# An antibody Fv against a bacterial HMA domain-containing protein

Target, an HMA domain-containing protein: MQHTIINIKGMTCGGCTSSVTRVLSAISGVSEVNVSLEHANAEVTFDPDKTTLEAMHKVIDGAGFEVG

Starting Fv: VH: QVQLQESGPGLVKPSETLSLTCSVSGASVDDDFSIWIRQPAGKGLEWIGRFFPYLPTAYNPSLRSRVTMSVDTSKNQFSLKLTSVTAADTAVYYCARSRFTSSGLAGIAYWGQGTLVTVSS VL: DIQMTQSPATLSASVGDRVSITCRASQSVSSRLAWYQQKPGKAPKLLIYKASTLQSGVPSRFSGSGSGSEFTLTISSLQPDDFAIYYCQQYSSTLYTFGQGTKVEIK

Predicted starting complex, target first:
């Protein structure tokens, strides 16, 4: 298991954090997601044999937010 | 080199279902967003829907009640079904894919050549 | 959903002219705006994404500017190959929308 912090632009409300949590948690190999509106980031615990940071970035972008 | 090819019947009768398939080569169908777009003769582009694993499939609200997208990963294809068609659904249909770069999503970079579907009795 | 409005609808110009096309969004799309070129009988071709980033293989005479709700595509010196229809498209929302198109034609 690996841990990462992904900075996320464009989250402005609790609905945004719920959306990011949902799409990241749906990825096979992601075991824990903690999204912070205050810190504008997501802390993700994942299995690097099952998923990648690139896959996480794609779902965040696809949900309407920007990584970075 | 990513390539896309639309296939399906060019003529569909009113009230029936339009079915199209996009064959993807040079990349996995699951690696990027799969997109359908249409264009009636002499008119603008109309987005139909977008599919990606892990995300809810998004559809154009004006078509949402009649449209379904699906994916067959074993054939590396994605498909469109549009039910209850009328003459207003006559258009060139494009399958397409977005591209991701190091700076994020890069718009719709890959397009099929398009296939004309005519709705006529 | 987010409406995209292009102006002008038709633009008549000569080879060598500097031309600009404007795209306005009904609400902010940040920088998630793309421009496409379409020639008769062909699929659209991506020119610019993220408002101002030039797609690989696109000539440098094309440029994009703007953010939020107003965007501009500029062709610095129009060439014969540039007579086409141009579309803007937002991808900020999960519900993508295109502008209605701008035809650039020979004067």
């Amino acid at each position: 298991m690996q841990h990462t912090i992904i900075n996320i632009k464009g989250m402005t409300c609790g609905g945004c954090t719920s959306s990011v949590t949902r799409v990241l948690s749906a990825i096979s190999g992601v075991s824990e997601v903690n999204v912070s509106l205050e810190h504008a980031n997501a802390e993700v615990t994942f299995d690097p044999d099952k998923t990648t940071l690139e896959a996480m970035h794609k779902v965040i972008d696809g949900a309407g937010f920007e990584v970075g | 080199q990513v390539q896309l090819q639309e296939s399906g019947p060019g003529l569909v009768k009113p009230s029936e279902t339009l079915s199209l398939t996009c064959s993807v080569s040079g990349a996995s169908v699951d690696d990027d967003f799969s997109i359908w777009i249409r264009q009636p003769a002499g008119k603008g582009l109309e987005w139909i829907g977008r599919f990606f694993p892990y995300l809810p499939t998004a559809y154009n609200p004006s078509l949402r009640s009649r449209v379904t997208m699906s994916v067959d990963t074993s054939k590396n294809q994605f498909s469109l079904k549009l039910t209850s068609v009328t003459a207003a659904d006559t258009a060139v249909y494009y399958c397409a894919r977005s591209r991701f770069t190091s700076s994020g999503l890069a718009g719709i970079a890959y397009w099929g050549q398009g296939t004309l579907v005519t709705v006529s009795s | 959903d987010i409406q995209m409005t292009q102006s002008p609808a038709t633009l008549s110009a000569s080879v060598g002219d500097r031309v600009s096309i404007t795209c306005r969004a009904s609400q902010s799309v940040s920088s998630r705006l793309a421009w496409y070129q379409q020639k008769p009988g062909k699929a659209p071709k991506l020119l610019i994404y993220k408002a101002s980033t030039l797609q690989s293989g696109v000539p440098s005479r094309f440029s994009g500017s703007g953010s939020g709700s107003e965007f501009t595509l500029t062709i610095s010196s129009l060439q014969p190959d540039d007579f086409a229809i141009y579309y803007c498209q937002q991808y900020s929302s999960t519900l993508y929308t295109f502008g209605q198109g701008t035809k650039v034609e020979i004067k």

The site centres on a target helix carrying Lys58, Val59, Asp61, Gly62 and Ala63, with Val23 and Ile27 nearby and Glu66 in the following loop. The heavy chain covers the hydrophobic patch and Lys58, while the light chain pairs with Asp61 and Glu66.

All structures and effects on binding here come from computation, not experiment. Each chain is numbered sequentially, and the parent is the best design so far.

## Mutant 1

Is heavy-chain P53K with L105F a downgrade from the parent?

Prediction: No, a large upgrade, and both mutations are kept. Heavy-chain Leu105 only grazes target Asp61, whereas Phe105 hydrogen-bonds to it through its backbone. Heavy-chain Lys53 gives up proline's faint contact with target Val59, and heavy-chain Phe33 gains packing on target Lys58. The loops may sit better, but neither mutation can take sole credit.

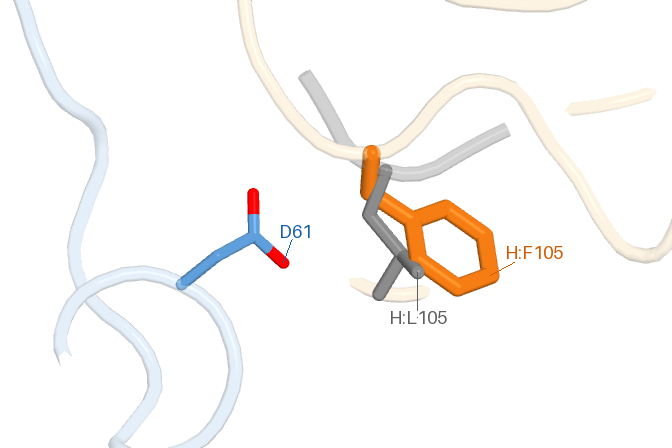
Heavy-chain L105F beside target Asp61, with the old side chain gray, the new one orange and target residues blue. Dashes in these pictures mark polar contacts in a single prediction; the text counts only contacts that most of the models share.

## Mutant 2

What does light-chain S30R do to target engagement?

Prediction: Probably stronger engagement, so it is carried forward. Serine just brushes target Glu66, while arginine hydrogen-bonds to the backbone of target Gly64. Its length and positive charge plausibly suit this acidic edge.

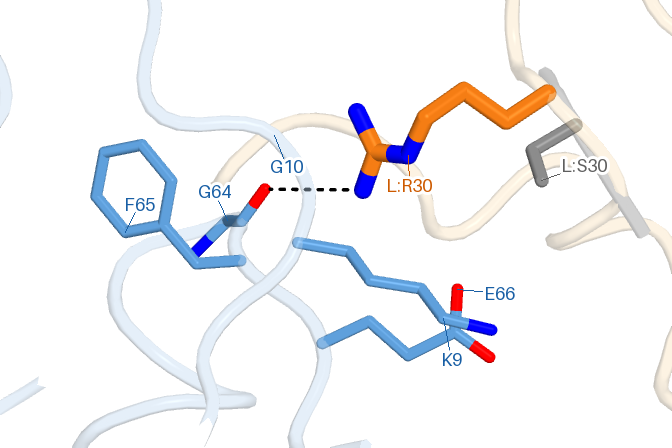
Light-chain S30R near target Gly64, Phe65 and Glu66.

## Mutant 3

How would affinity compare if only heavy-chain L55F were added?

Prediction: Much lower affinity, and the parent stays. Phenylalanine keeps leucine's contacts with target Val23, Val59 and Gly62 and adds Ala63. However, heavy-chain Phe33 loses target Lys58, and heavy-chain Tyr54 loses target Val59. The larger ring may push its neighbours away.

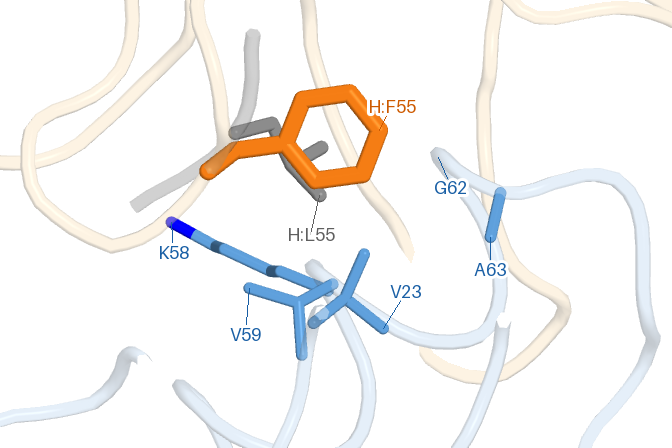
Heavy-chain L55F among target Val23, Val59, Gly62 and Ala63.

## Mutant 4

Does heavy-chain Y54W with light-chain Q55E enhance binding?

Prediction: Yes, modelled binding improves, and both are kept. Tryptophan retains tyrosine's packing on target Ile27 and Val59 and trades Ala55 for Ser28. Its broader ring is the likelier contributor, since light-chain position 55 makes no steady contact either way, but it is not tested alone.

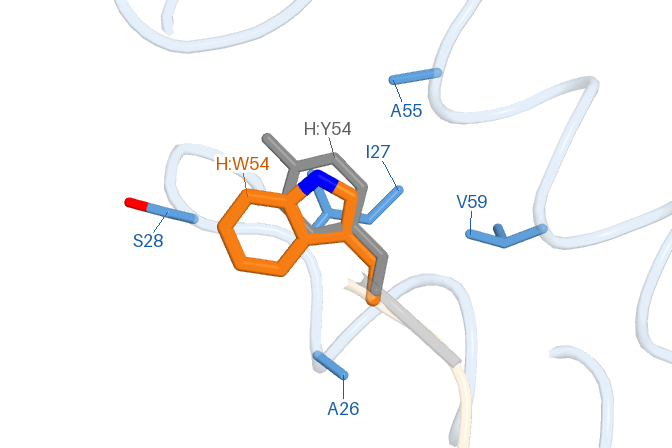
Heavy-chain Y54W near target Ile27, Ser28, Ala55 and Val59.

## Mutant 5

Should heavy-chain D31W with light-chain T94W count as a downgrade?

Prediction: Yes, a downgrade, so neither is kept. Heavy-chain Trp31 preserves the backbone hydrogen bond to target Lys58 and adds packing on Glu54, but removes a negative charge near that lysine. Light-chain Trp94 loses threonine's contact with target Ala63 and merely skims Gly62, perhaps because it is too bulky.

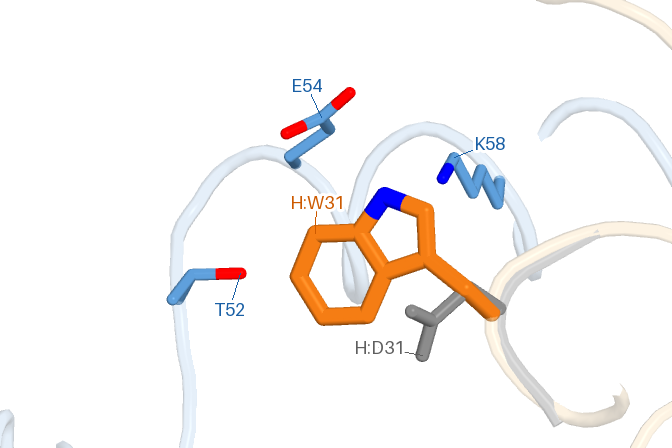
Heavy-chain D31W near target Glu54 and Lys58.

## Mutant 6

What follows for engagement from heavy-chain F33I, W54Y and F105L?

Prediction: Probably much weaker engagement, and the parent stands. On the heavy chain, Ile33 loses the ring's packing on target Lys58 and Gly62, Tyr54 trades target Ser28 for Ala55, and Leu105 loses the hydrogen bond to target Asp61. The salt bridge from heavy-chain Asp32 to target Lys58 also breaks. Any of these could contribute.

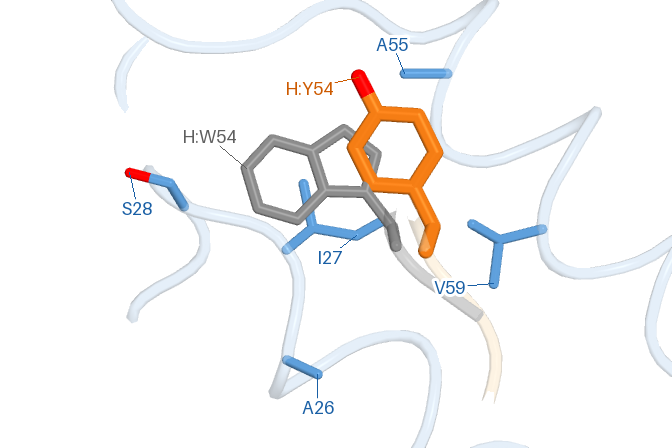
Heavy-chain W54Y near target Ile27, Ser28, Ala55 and Val59.

## Mutant 7

Imagine the parent with heavy-chain R50Y and W54F. How would affinity compare?

Prediction: Far lower affinity, so both are dropped. In the parent, heavy-chain Arg50 hydrogen-bonds to the backbone of target Gly62, and heavy-chain Trp54 covers target Ile27, Ser28 and Val59. The mutant has no reliably modelled binding position, so its contacts cannot be read.

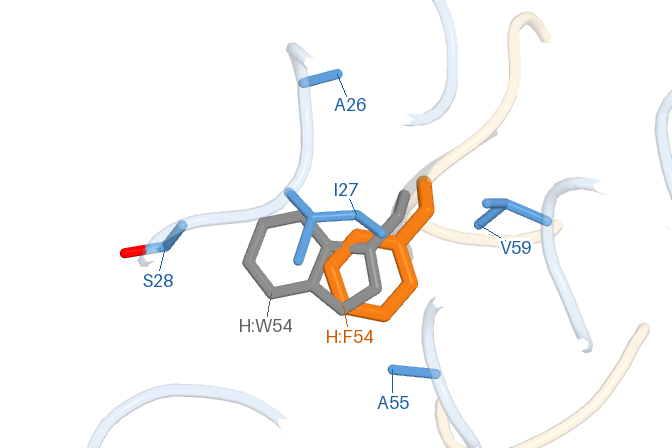
Heavy-chain W54F with target Ile27, Ser28 and Val59.

## Mutant 8

Does heavy-chain R50Y with W54M enhance binding?

Prediction: No, computed binding falls sharply, and neither is kept. With flexible methionine replacing the ring, the complex again cannot be placed with confidence. The shared loss of heavy-chain Arg50 is a suspect, but both mutants also remove the tryptophan.

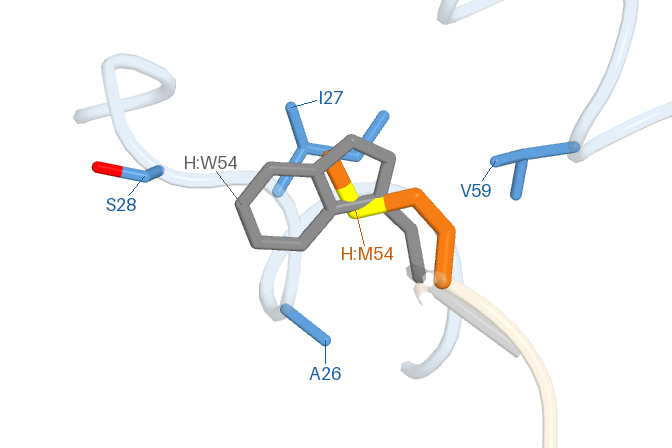
Heavy-chain W54M with target Ile27, Ser28 and Val59.

## Mutant 9

Is heavy-chain V29I and S98A with light-chain T94V a step down?

Prediction: No, an upgrade, and all three join the parent. Light-chain Val94 packs on target Ala63 as threonine does, with a methyl replacing the hydroxyl, which may better suit alanine. Neither heavy-chain position touches the target steadily, before or after, so the contacts leave the gain unexplained.

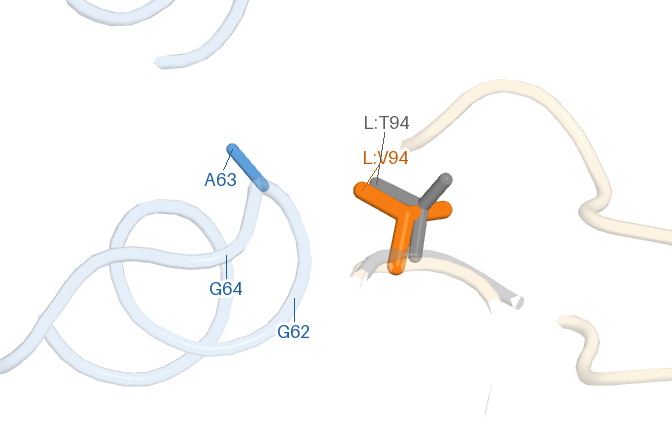
Light-chain T94V beside target Gly62, Ala63 and Gly64.

## Mutant 10

How does heavy-chain L55Y affect engagement?

Prediction: Probably far weaker engagement, so leucine stays. Tyrosine holds target Val23 but loses Val59 and Gly62, and light-chain Arg30 loses the salt bridge it makes to target Glu66 in the parent. As with phenylalanine, the ring seems a poor fit for this hydrophobic spot.

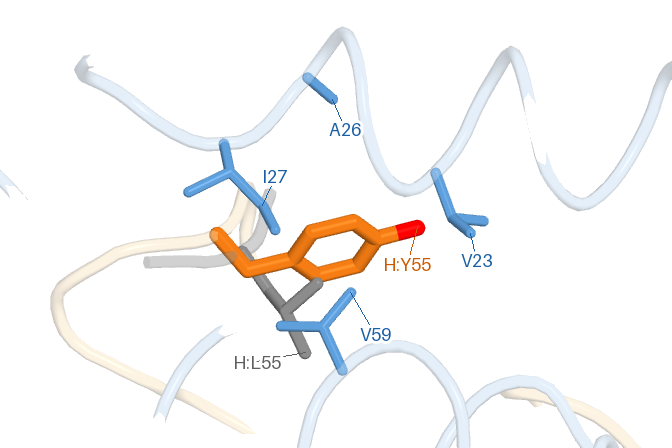
Heavy-chain L55Y near target Val23 and Val59, with the old binder laid onto the new pose.

## Mutant 11

How would affinity compare with heavy-chain F33I and light-chain S92T?

Prediction: Much lower affinity, and both are discarded. Heavy-chain Ile33 no longer holds target Lys58 or Gly62, and the heavy-chain Asp32 salt bridge breaks again. Light-chain Thr92, like serine, makes only glancing contact near target Gly64. New packing by heavy-chain Phe100 on target Glu54 and His57 apparently cannot compensate.

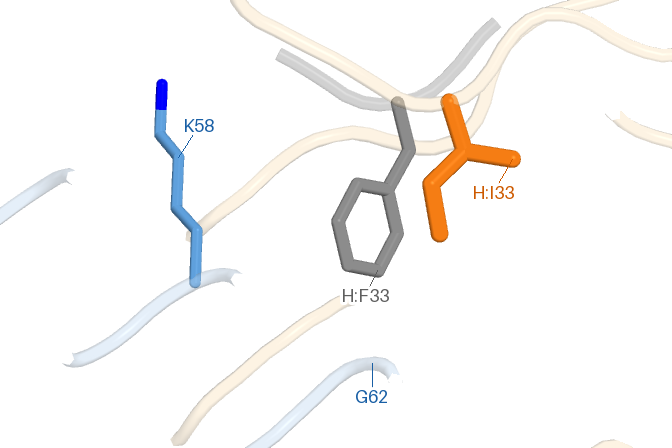
Heavy-chain F33I beside target Lys58 and Gly62.

## Mutant 12

Does heavy-chain F52L and A106G with light-chain S92T enhance binding?

Prediction: No, modelled binding drops steeply, and the parent remains. Heavy-chain Leu52 still packs on target Lys58 and Val59, but heavy-chain Asp32 and Phe33 both lose that lysine. Heavy-chain position 106 stays out of steady contact, and light-chain Thr92 only brushes target Gly64.

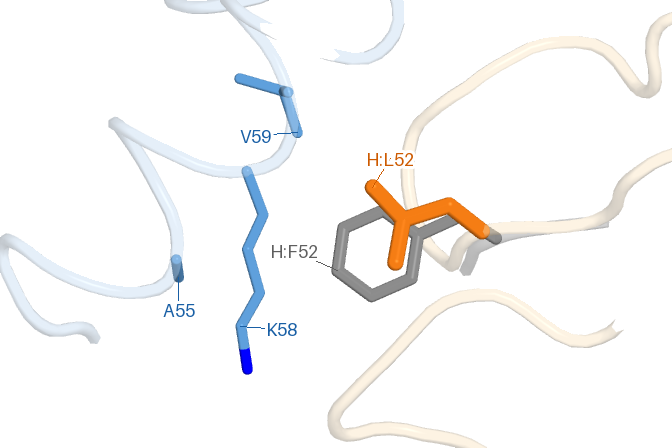
Heavy-chain F52L near target Ala55, Lys58 and Val59.

## Mutant 13

Is heavy-chain F52L with light-chain S92T a downgrade?

Prediction: Yes, a large one, so neither is kept. The loss therefore does not require A106G. Both mutated positions keep their contacts, yet heavy-chain Phe33 loses target Lys58, and heavy-chain Phe105 loses its hydrogen bond to target Asp61. The ring at heavy-chain 52 may brace its neighbours, though S92T is not cleared.

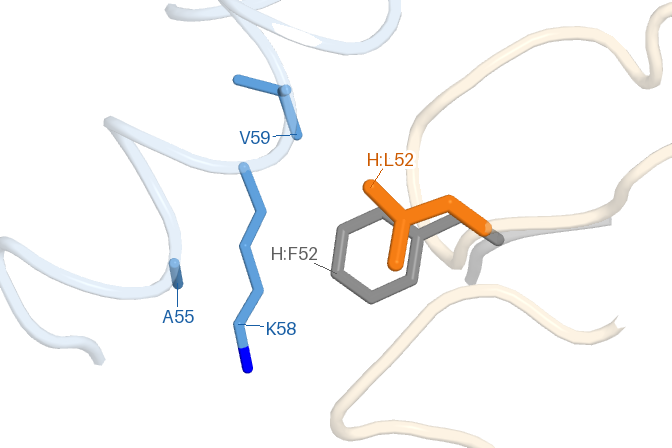
Heavy-chain F52L beside target Lys58 and Val59.

## Mutant 14

What do heavy-chain D30N and F33I mean for engagement?

Prediction: Probably much weaker engagement, and both are dropped. Heavy-chain position 30 has no steady contact either way. Heavy-chain Ile33 leaves target Lys58 and only grazes Gly62, while the salt bridges of heavy-chain Asp32 and light-chain Arg30 disappear. Every F33I mutant loses the Asp32 bridge, suggesting that the flat ring helps position the lysine.

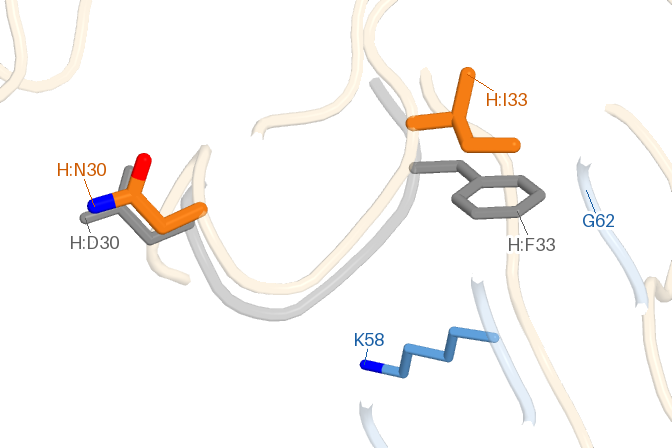
Heavy-chain F33I and D30N, with target Lys58 and Gly62.

## Mutant 15

Imagine adding heavy-chain D30N, F52L and A58S. How would affinity compare?

Prediction: Far lower affinity, leaving the parent unchanged. Heavy-chain Leu52 keeps target Lys58 but loses Val59, and heavy-chain positions 30 and 58 remain without steady contact. Heavy-chain Phe33 loses target Lys58, as in every F52L mutant, which points to the missing ring without isolating it.

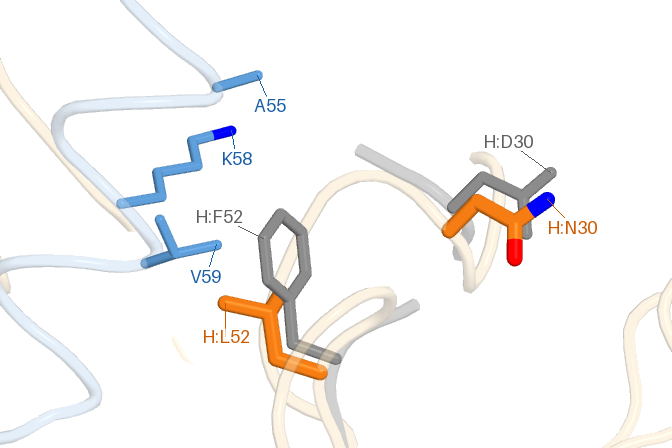
Heavy-chain F52L and D30N, with target Ala55, Lys58 and Val59.

## The best design and what the target wants

Mutant 9 is best overall, with a confidently modelled interface and far better predicted binding than the start. It carries heavy-chain V29I, P53K, Y54W, S98A and L105F, and light-chain S30R, Q55E and T94V.

Final Fv: VH: QVQLQESGPGLVKPSETLSLTCSVSGASIDDDFSIWIRQPAGKGLEWIGRFFKWLPTAYNPSLRSRVTMSVDTSKNQFSLKLTSVTAADTAVYYCARARFTSSGFAGIAYWGQGTLVTVSS VL: DIQMTQSPATLSASVGDRVSITCRASQSVRSRLAWYQQKPGKAPKLLIYKASTLESGVPSRFSGSGSGSEFTLTISSLQPDDFAIYYCQQYSSVLYTFGQGTKVEIK

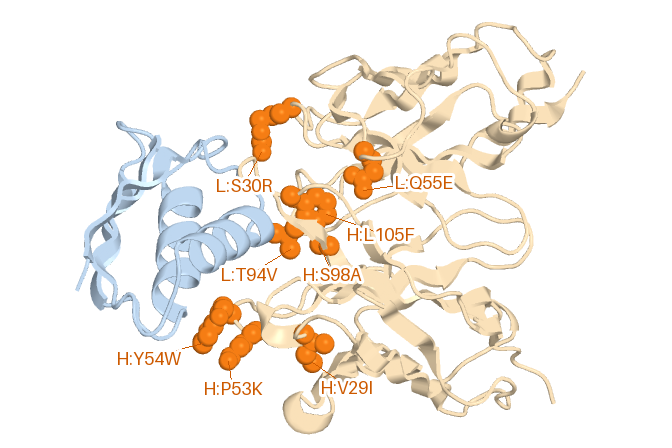
The final complex, target pale blue and binder pale orange, with side chains changed from the start as orange spheres.

Around target Lys58, the predictions favor heavy-chain aromatics, Phe33, Phe52 and Phe100, alongside a salt bridge from heavy-chain Asp32. Elsewhere on the heavy chain, they favor leucine at 55 against target Val23, Val59 and Gly62, and tryptophan at 54 over target Ile27 and Ser28. Heavy-chain Arg50 and Phe105 supply hydrogen bonds to target Gly62 and Asp61.

On the light chain, they favor positive Arg30, Arg32 and Lys50 facing target Asp61 and Glu66, and a compact valine at 94 against target Ala63.

The clearest thing to avoid is an aromatic ring at heavy-chain 55. Heavy-chain F33I, F52L and R50Y and light-chain S92T and T94W also accompany predicted losses, though only in combination with other mutations.